The surface that the binder covered on the DUF2188 domain-containing protein of Endozoicomonas montiporae consisted of strands bearing aromatic and aliphatic side chains, bordered by loops rich in acidic residues and by a helical segment near the amino terminus. The binder was a helical minibinder of 83 residues. All structures and effects on binding described here were computed predictions, presumably reasonable guesses, and none was measured.

The target sequence was: MSKLLGKYDYWIVDQDDELVWQGECRDQAREVIDRIIDREDGYYYLCERDVGIIMEGGDLDKEPEPISSN

The starting binder sequence was: SLEELVKESRELIEKIAKKHPGDRNYAERALRKAILAGMVEEFKKLLEEIIKKEMSRTESKRLILRFGVQAQVAYYNKEAANQ

Here is the predicted structure of the unmutated complex.
Amino acid sequence: MSKLLGKYDYWIVDQDDELVWQGECRDQAREVIDRIIDREDGYYYLCERDVGIIMEGGDLDKEPEPISSN
Amino acid sequence: SLEELVKESRELIEKIAKKHPGDRNYAERALRKAILAGMVEEFKKLLEEIIKKEMSRTESKRLILRFGVQAQVAYYNKEAANQ
């Protein structure tokens, strides 16, 4: 997550701050996050440069990683 | 001061983690992002509301994580403005 490419206006991160996708096209970004939410466990955020979170969704109770600490 | 806000926020994180130790990790990550973005007072108020209202674990996690992502975007916007 600490290396976000500066040329992309859209990126998707998961609940663990892992960069899942980045790109230039808003319509593609929307399609990708919808697909991820449908197919993957966890919660996801689509971010737009200079705007903020523009879409989010998923299931916080299903971790995208297999290990959790107690 | 900023130092006091950070200390108070960590104390609140420890109260949340006492109930659910697994919540410490993402709460500390959200605090770090708040520090970078200059949003620590807002983060502290969120934590106070979570504790005062005895919010469910799922709702607490949702609010803390969303705050962290919002702070991260604010930080990136701040960095870009100095180009």
């Amino acid at each position: 997550m600490s290396k976000l490419l500066g040329k992309y206006d859209y990126w998707i991160v998961d609940q663990d701050d892992e960069l899942v996708w980045q790109g230039e096209c808003r319509d593609q970004a929307r399609e990708v996050i919808d697909r991820i939410i449908d197919r993957e466990d966890g919660y996801y955020y689509l971010c737009e440069r200079d705007v903020g979170i523009i879409m989010e969704g998923g299931d916080l109770d299903k971790e995208p990683e297999p290990i959790s600490s107690n | 001061s900023l130092e006091e806000l950070v200390k108070e926020s960590r104390e609140l994180i420890e109260k949340i983690a006492k109930k659910h130790p697994g919540d410490r990790n993402y709460a500390e990550r959200a605090l770090r992002k708040a520090i970078l973005a200059g949003m620590v007072e807002e983060f502290k108020k969120l934590l106070e509301e979570i504790i005062k209202k005895e919010m469910s674990r799922t709702e607490s996690k949702r609010l803390i994580l969303r705050f962290g992502v919002q702070a991260q975007v604010a930080y990136y916007n701040k960095e870009a403005a100095n180009q």

In the starting model, helix 4 of the binder made most of the contacts. Its Val69, Gln70, Val73 and Tyr76 covered a strand surface formed by target Trp11, Val13, Tyr45, Cys47, Gly52 and Ile53. Earlier in that helix, Thr58, Lys61 and Arg62 met the loop around target Leu60, while farther along Asn77 reached target Asp50. From binder helix 2, Arg29 and Lys33 formed salt bridges with the loop carrying target Asp16 and Asp17. Each mutant was made from, and compared with, the best design available at that point, called the template.

Asparagine in place of Thr58, together with serine in place of Arg66, gave a poorer predicted binder. Both positions lay in helix 4, where Thr58 had formed a hydrogen bond to target Asp61 and Arg66 had rested against target Tyr45. The asparagine only grazed target Leu60 and Asp61, and the short serine scarcely reached target Tyr45, Ile53 and Glu56. Either loss could have been responsible, and the starting design remained the template.

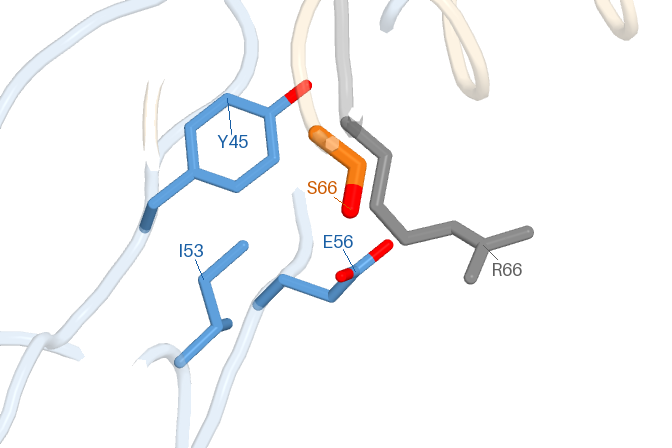
Serine (orange) in place of binder Arg66 (gray), with target Tyr45, Ile53 and Glu56 in blue. The close-ups each come from a single predicted structure, whose polar contacts are dashed; the text goes by what most predictions agree on, which may be fewer bonds.

Arginine in place of Val73 was predicted to destabilize the complex severely. The valine, on helix 4, had sat against target Cys47 and Gly52, whereas the mutant could not be placed on the target with confidence. A compact nonpolar side chain suits close approach to such small residues, and a long, charged one probably could not be accommodated there.

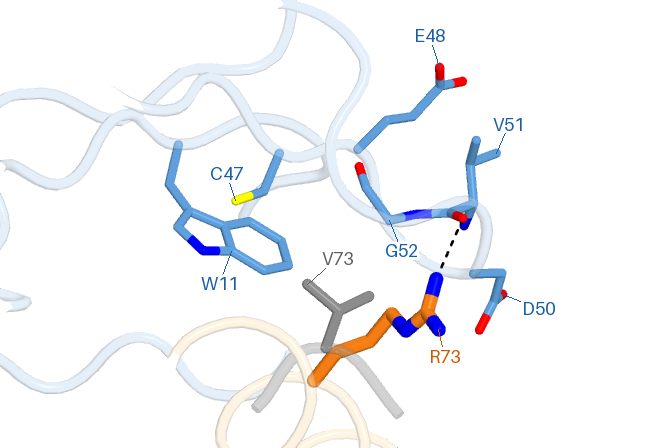
Arginine in place of binder Val73, with target Trp11, Cys47, Gly52 and neighbouring residues.

A mutant with asparagine in place of Gly22 and leucine in place of Tyr76 ranked about the same as the template. Position 22, in helix 2, made no lasting contact with the target in either form. In helix 4, Tyr76 had lain against target Leu4 and Trp11, and leucine preserved the contact with Trp11. This suggested that another sizeable hydrophobic side chain could stand in for the ring, but neither mutation was kept.

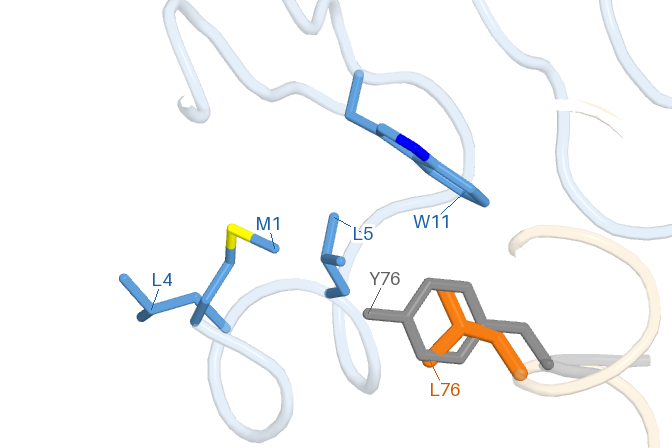
Leucine in place of binder Tyr76, with target Met1, Leu4, Leu5 and Trp11.

Lysine in place of Ala74 and glycine in place of Ala80 were together predicted to stabilize the complex. Neither of these helix 4 positions touched the target consistently, before or after, although binder Asn77, between them, gained a contact with target Arg49. The end of the helix may have settled differently, but the contacts offered no direct explanation and did not distinguish the two mutations. Both were carried into the new template.

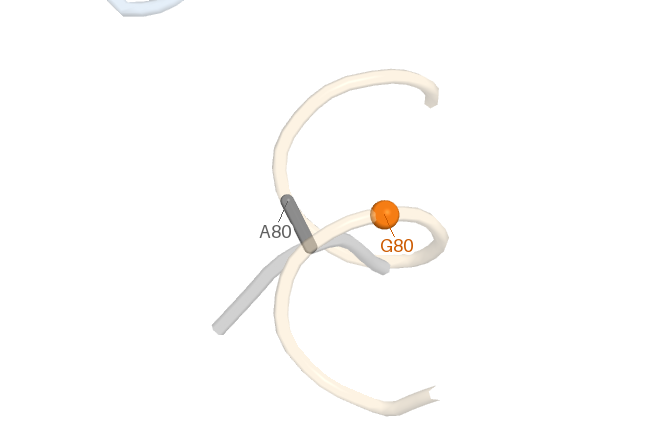
Glycine in place of binder Ala80, with no target residue near enough to be drawn.

With alanine in place of Arg62 and isoleucine in place of Val69, the design ranked worse. Arg62 had leaned on target Leu60, and alanine made only glancing contact with that residue and target Tyr45. Isoleucine met the same target residues as the valine had, Val13, Tyr45 and Ile53, and binder Leu65 gained a contact with target Gln15. The cost may have come from lost packing at position 62 or from crowding by the extra carbon at position 69, and both mutations were dropped.

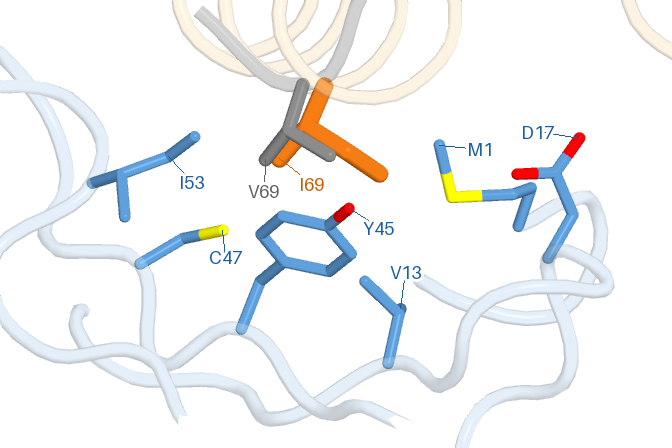
Isoleucine in place of binder Val69, with target residues including Val13, Tyr45 and Ile53.

Aspartate in place of Arg66, combined with asparagine in place of Gln70, was predicted to destabilize the complex. In the current template, Arg66 lay across target Tyr45 and Ile53 and formed a salt bridge with target Glu56. Aspartate made a hydrogen bond to Tyr45 but brought a negative charge close to Glu56. Binder Asn70 stayed against target Ile53 and added a hydrogen bond to its backbone, while binder Asn77 lost its contact with target Arg49. Exchanging attraction for repulsion at position 66 was the likelier cause, though it was not tested separately.

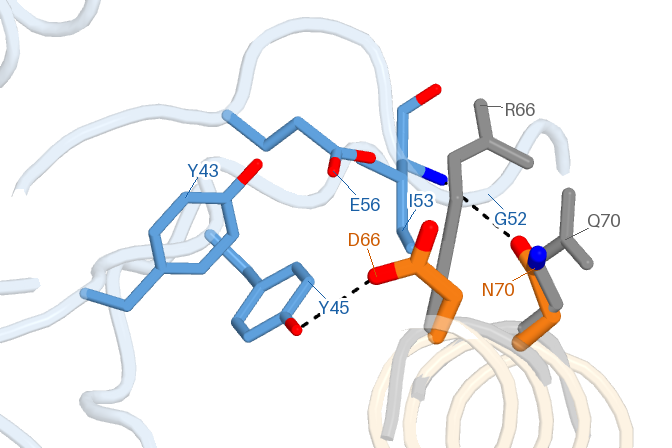
Aspartate in place of binder Arg66 and asparagine in place of binder Gln70, with target Tyr43, Tyr45, Gly52, Ile53 and Glu56.

The mutant carrying glutamine in place of Arg29, methionine in place of Gln70 and valine in place of Gln72 was a far poorer predicted binder. Arg29 had tied helix 2 to the target through a hydrogen bond to the backbone of Gln15 and a salt bridge with Asp17. Gln70 had rested on target Ile53, and Gln72 had only brushed target Trp11 and Val13. No reliable bound arrangement emerged for the mutant. Neutral glutamine could not have kept the salt bridge, which was a plausible explanation, but the other mutations may have contributed.

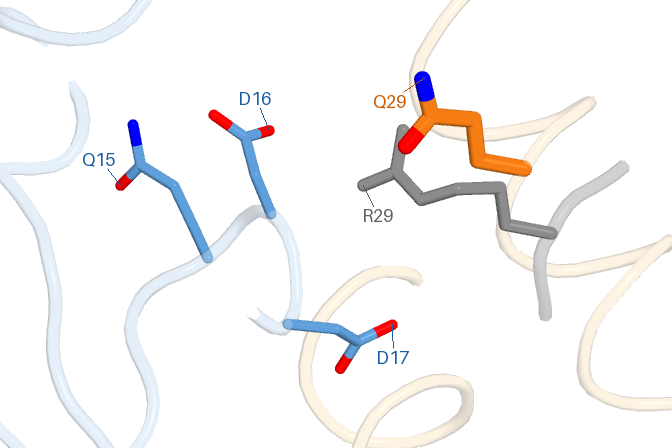
Glutamine in place of binder Arg29, with target Gln15, Asp16 and Asp17.

Tyrosine in place of the binder's Leu5 left the ranking essentially unchanged. This helix 1 position had no persistent contact with the target with either side chain, so the added ring presumably had nothing to offer the interface. The template was retained.

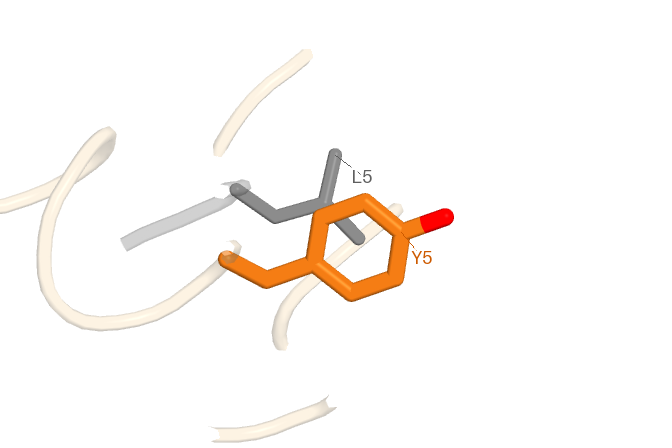
Tyrosine in place of binder Leu5, with no target residue within drawing range.

Glutamine in place of Arg66 ranked worse than the template. Glutamine still reached target Glu56, but through a hydrogen bond instead of a salt bridge, and it gave up the packing against target Tyr45 and Ile53. Binder Asn77 also lost its contact with target Arg49. This single mutation showed that the arginine itself mattered to the prediction. Its combination of length and positive charge, which serine, aspartate and glutamine all lacked, probably let it cover the strand surface and pair with the acid at once.

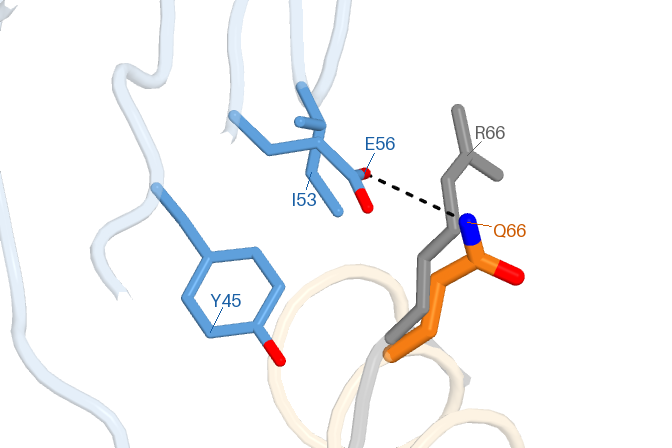
Glutamine in place of binder Arg66, with target Tyr45, Ile53 and Glu56.

Arginine in place of Lys33 was predicted to destabilize the complex greatly. The lysine, in helix 2, had formed a salt bridge with target Asp17, and the mutant had no trustworthy docked position. Since the charge was conserved, the known contacts did not explain so large an effect. The broader guanidinium group may have fitted poorly where binder Arg29 already engaged the same aspartate.

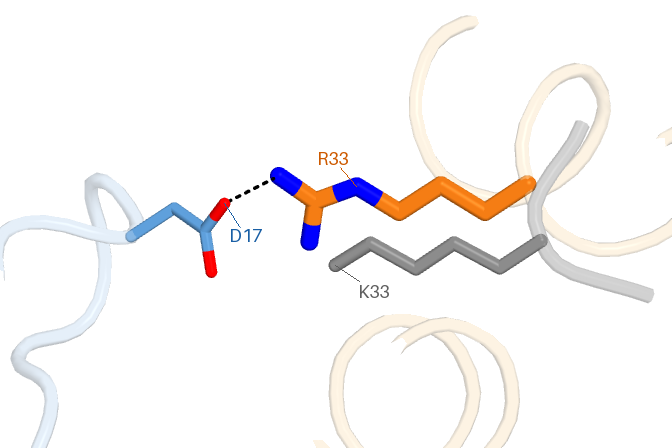
Arginine in place of binder Lys33, with target Asp17.

Serine in place of Asn77 produced a better predicted binder. The asparagine, late in helix 4, had touched target Arg49 and Asp50 and formed a hydrogen bond to the backbone of Asp50. Serine gave up Arg49 but kept both interactions with Asp50, and binder Gln72 gained a contact with target Leu5. Making that hydrogen bond with a shorter side chain may have allowed the helix to seat more comfortably. This mutant became the template.

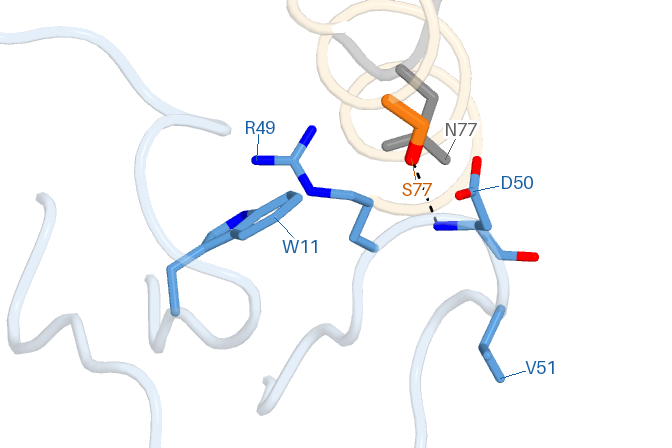
Serine in place of binder Asn77, with target Trp11, Arg49, Asp50 and Val51.

Alanine in place of Ser60 made no appreciable difference to predicted binding. Alanine generally favors helices, but this helix 4 position did not engage the target in either form. Elsewhere, binder Tyr76 gained a contact with target Met1 and binder Gln72 lost the one with target Leu5. The template stayed as it was.

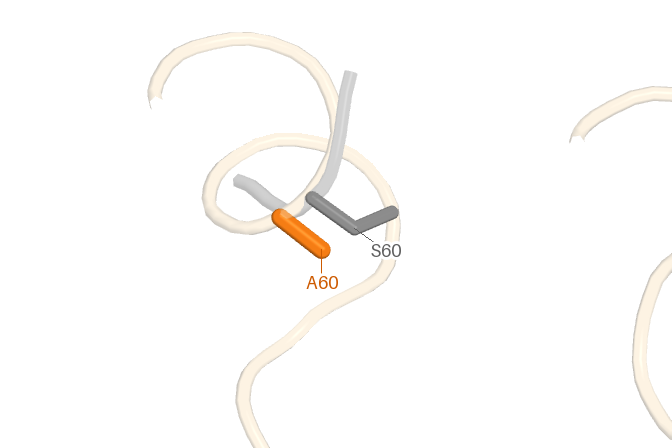
Alanine in place of binder Ser60, with no target residue close enough to appear.

The combination of glutamate in place of Lys15, asparagine in place of Val73 and asparagine in place of Ser77 ranked far worse. Position 15, in helix 1, had no regular target contact before or after. Val73 had been seated against target Trp11, Cys47 and Gly52, which the polar asparagine merely skimmed, and Asn77 now lacked the hydrogen bond to target Asp50. Binder Arg62 picked up target Tyr43, while binder Gln72 lost target Leu5. The return to asparagine at position 77 undid an earlier gain, and the loss of nonpolar packing at position 73 probably added to the damage.

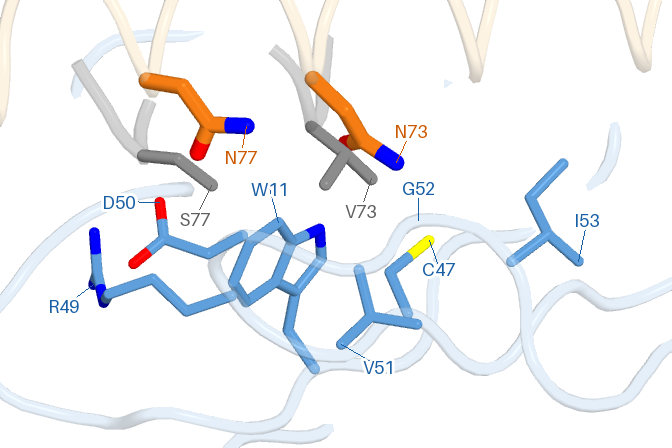
Asparagine in place of both Val73 and Ser77 of the binder, with target residues including Trp11, Cys47, Asp50 and Gly52.

Arginine in place of Lys61, paired with glutamate in place of Ser77, made a much poorer predicted binder. The arginine lay against target Leu60 just as the lysine had. Glutamate kept the packing and backbone hydrogen bond with target Asp50, but set its own negative charge beside that of the aspartate. The contacts of binder Arg66 with target Ile53 and of binder Gln72 with target Leu5 also disappeared. Repulsion at position 77 was the more evident liability, although a cost from Arg61 could not be excluded.

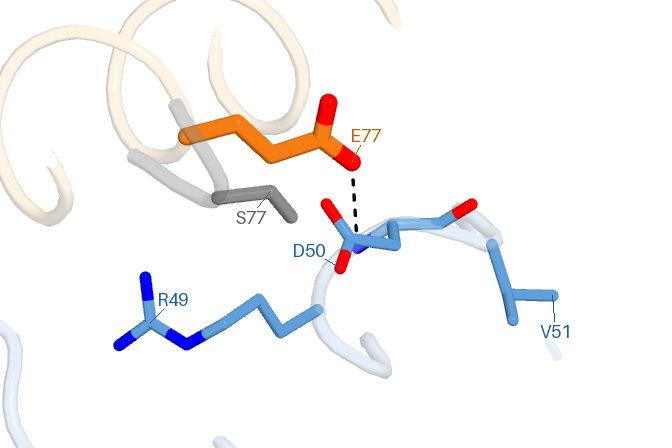
Glutamate in place of binder Ser77, with target Arg49, Asp50 and Val51.

Glutamate in place of Arg62 and threonine in place of Ser77 were jointly predicted to destabilize the complex. Glutamate maintained the contact with target Leu60, though it reversed the charge next to an acidic loop. Threonine still touched target Asp50 but no longer bonded to its backbone, perhaps because the added methyl group turned the hydroxyl away. Binder Tyr76 gained target Leu4, and binder Gln72 lost target Leu5. Either mutation could have accounted for the decline, and neither was retained.

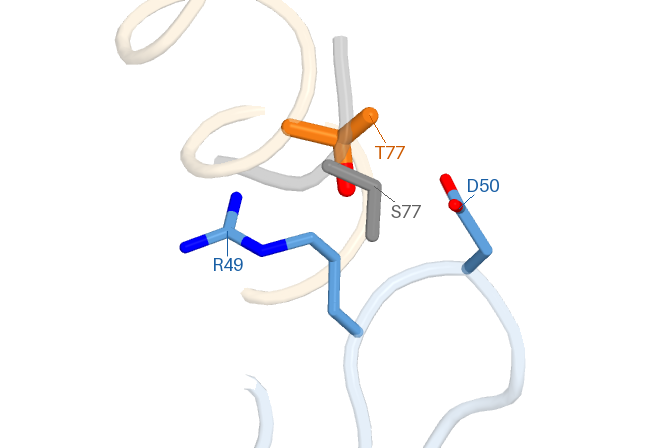
Threonine in place of binder Ser77, with target Arg49 and Asp50.

With arginine in place of Lys78, the mutant ranked roughly level with the template and was not adopted. Although adjacent to Ser77 in helix 4, neither side chain held a contact with the target. Binder Gln72 again parted from target Leu5, which suggested that this contact counted for little.

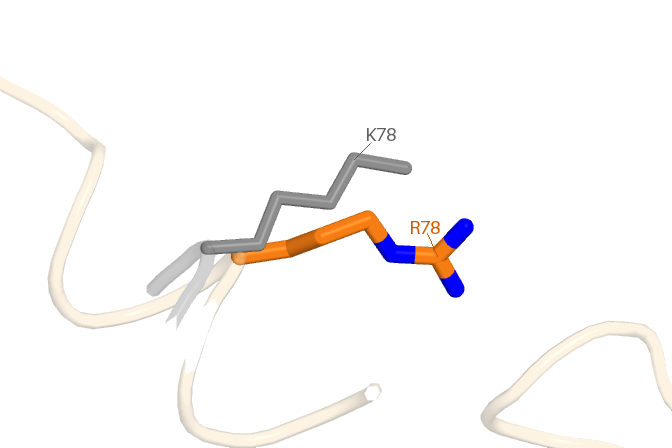
Arginine in place of binder Lys78, with no target residue near enough to be shown.

Tyrosine in place of Leu65, along with glycine in place of Ser77, was predicted to destabilize the complex strongly. In the template, Leu65 of helix 4 had rested on target Leu60, and Ser77 had bonded to the backbone of target Asp50. The placement of the mutant was too uncertain for new contacts to be assigned. The ring may have been too bulky, while glycine removed the hydroxyl and may have loosened the helix, but these effects could not be separated.

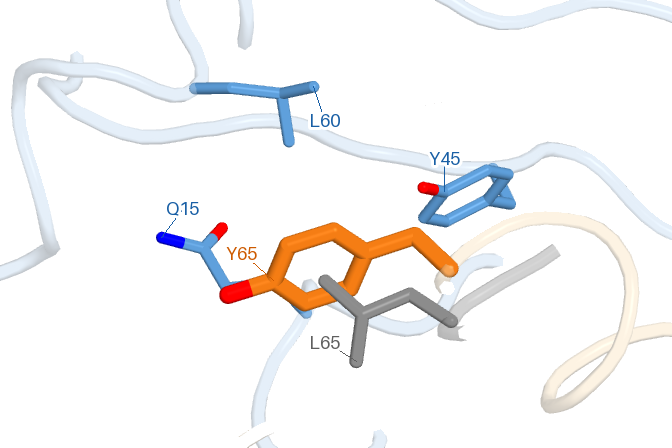
Tyrosine in place of binder Leu65, with target Gln15, Tyr45 and Leu60.

A mutant with arginine in place of Glu4, alanine in place of Ser60 and aspartate in place of Gln72 ranked better and became the template. Position 4 in helix 1 and position 60 in helix 4 made no sustained target contact, and the alanine had been neutral on its own. Gln72 had touched target Leu5 and formed a hydrogen bond with target Trp11, whereas aspartate lost both interactions and sat near the like charge of target Asp17. The contacts therefore did not explain the gain, which could be credited only to the combination.

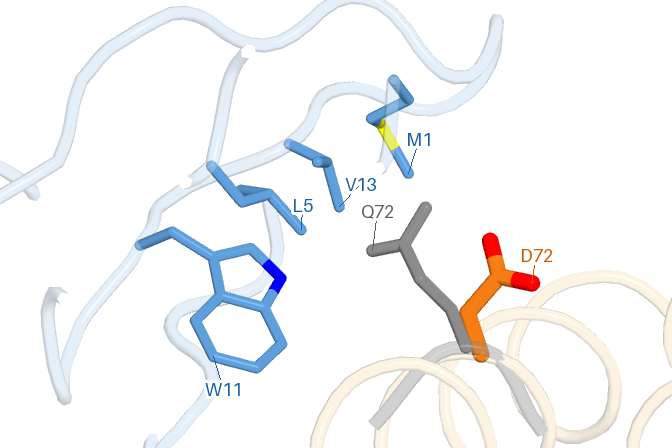
Aspartate in place of binder Gln72, with target Met1, Leu5, Trp11 and Val13.

This mutant was the best design overall, a far better predicted binder than the starting design, with a confidently modelled interface. It carried arginine in place of Glu4, alanine in place of Ser60, aspartate in place of Gln72, lysine in place of Ala74, serine in place of Asn77 and glycine in place of Ala80.

Its sequence was: SLERLVKESRELIEKIAKKHPGDRNYAERALRKAILAGMVEEFKKLLEEIIKKEMSRTEAKRLILRFGVQADVKYYSKEGANQ

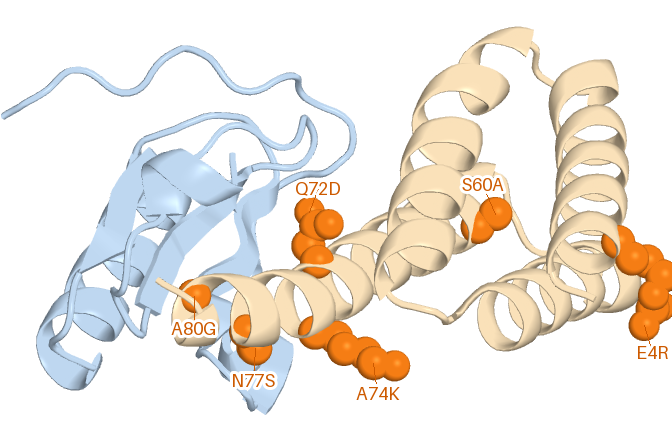
The whole final complex, with the target in pale blue, the binder in pale orange and the side chains that differ from the start as orange spheres.

Taken together, the predictions favored a binder helix that laid compact nonpolar side chains on the target's strands, with Val69 on target Val13, Tyr45 and Ile53, and Val73 on target Trp11, Cys47 and Gly52. Around them, binder Gln70 met target Ile53, binder Lys61 met target Leu60, and position 76 covered target Trp11 with tyrosine or, apparently as well, leucine. At the rim they favored particular positive residues on the binder: Arg66 for target Glu56, and Arg29 and Lys33 for target Asp17. At binder position 77, a small serine bonded to the backbone of target Asp50 was preferred.

The predictions disfavored arginine at binder positions 33 and 73 and glutamine at position 66, each tested alone. On the weaker evidence of combined mutations, they also argued against a polar residue at position 73, larger residues at 65 and 69, removal of Arg29 or Arg62, and acids at 66 and 77, where these faced the target's own carboxylates, although an aspartate was tolerated at 72.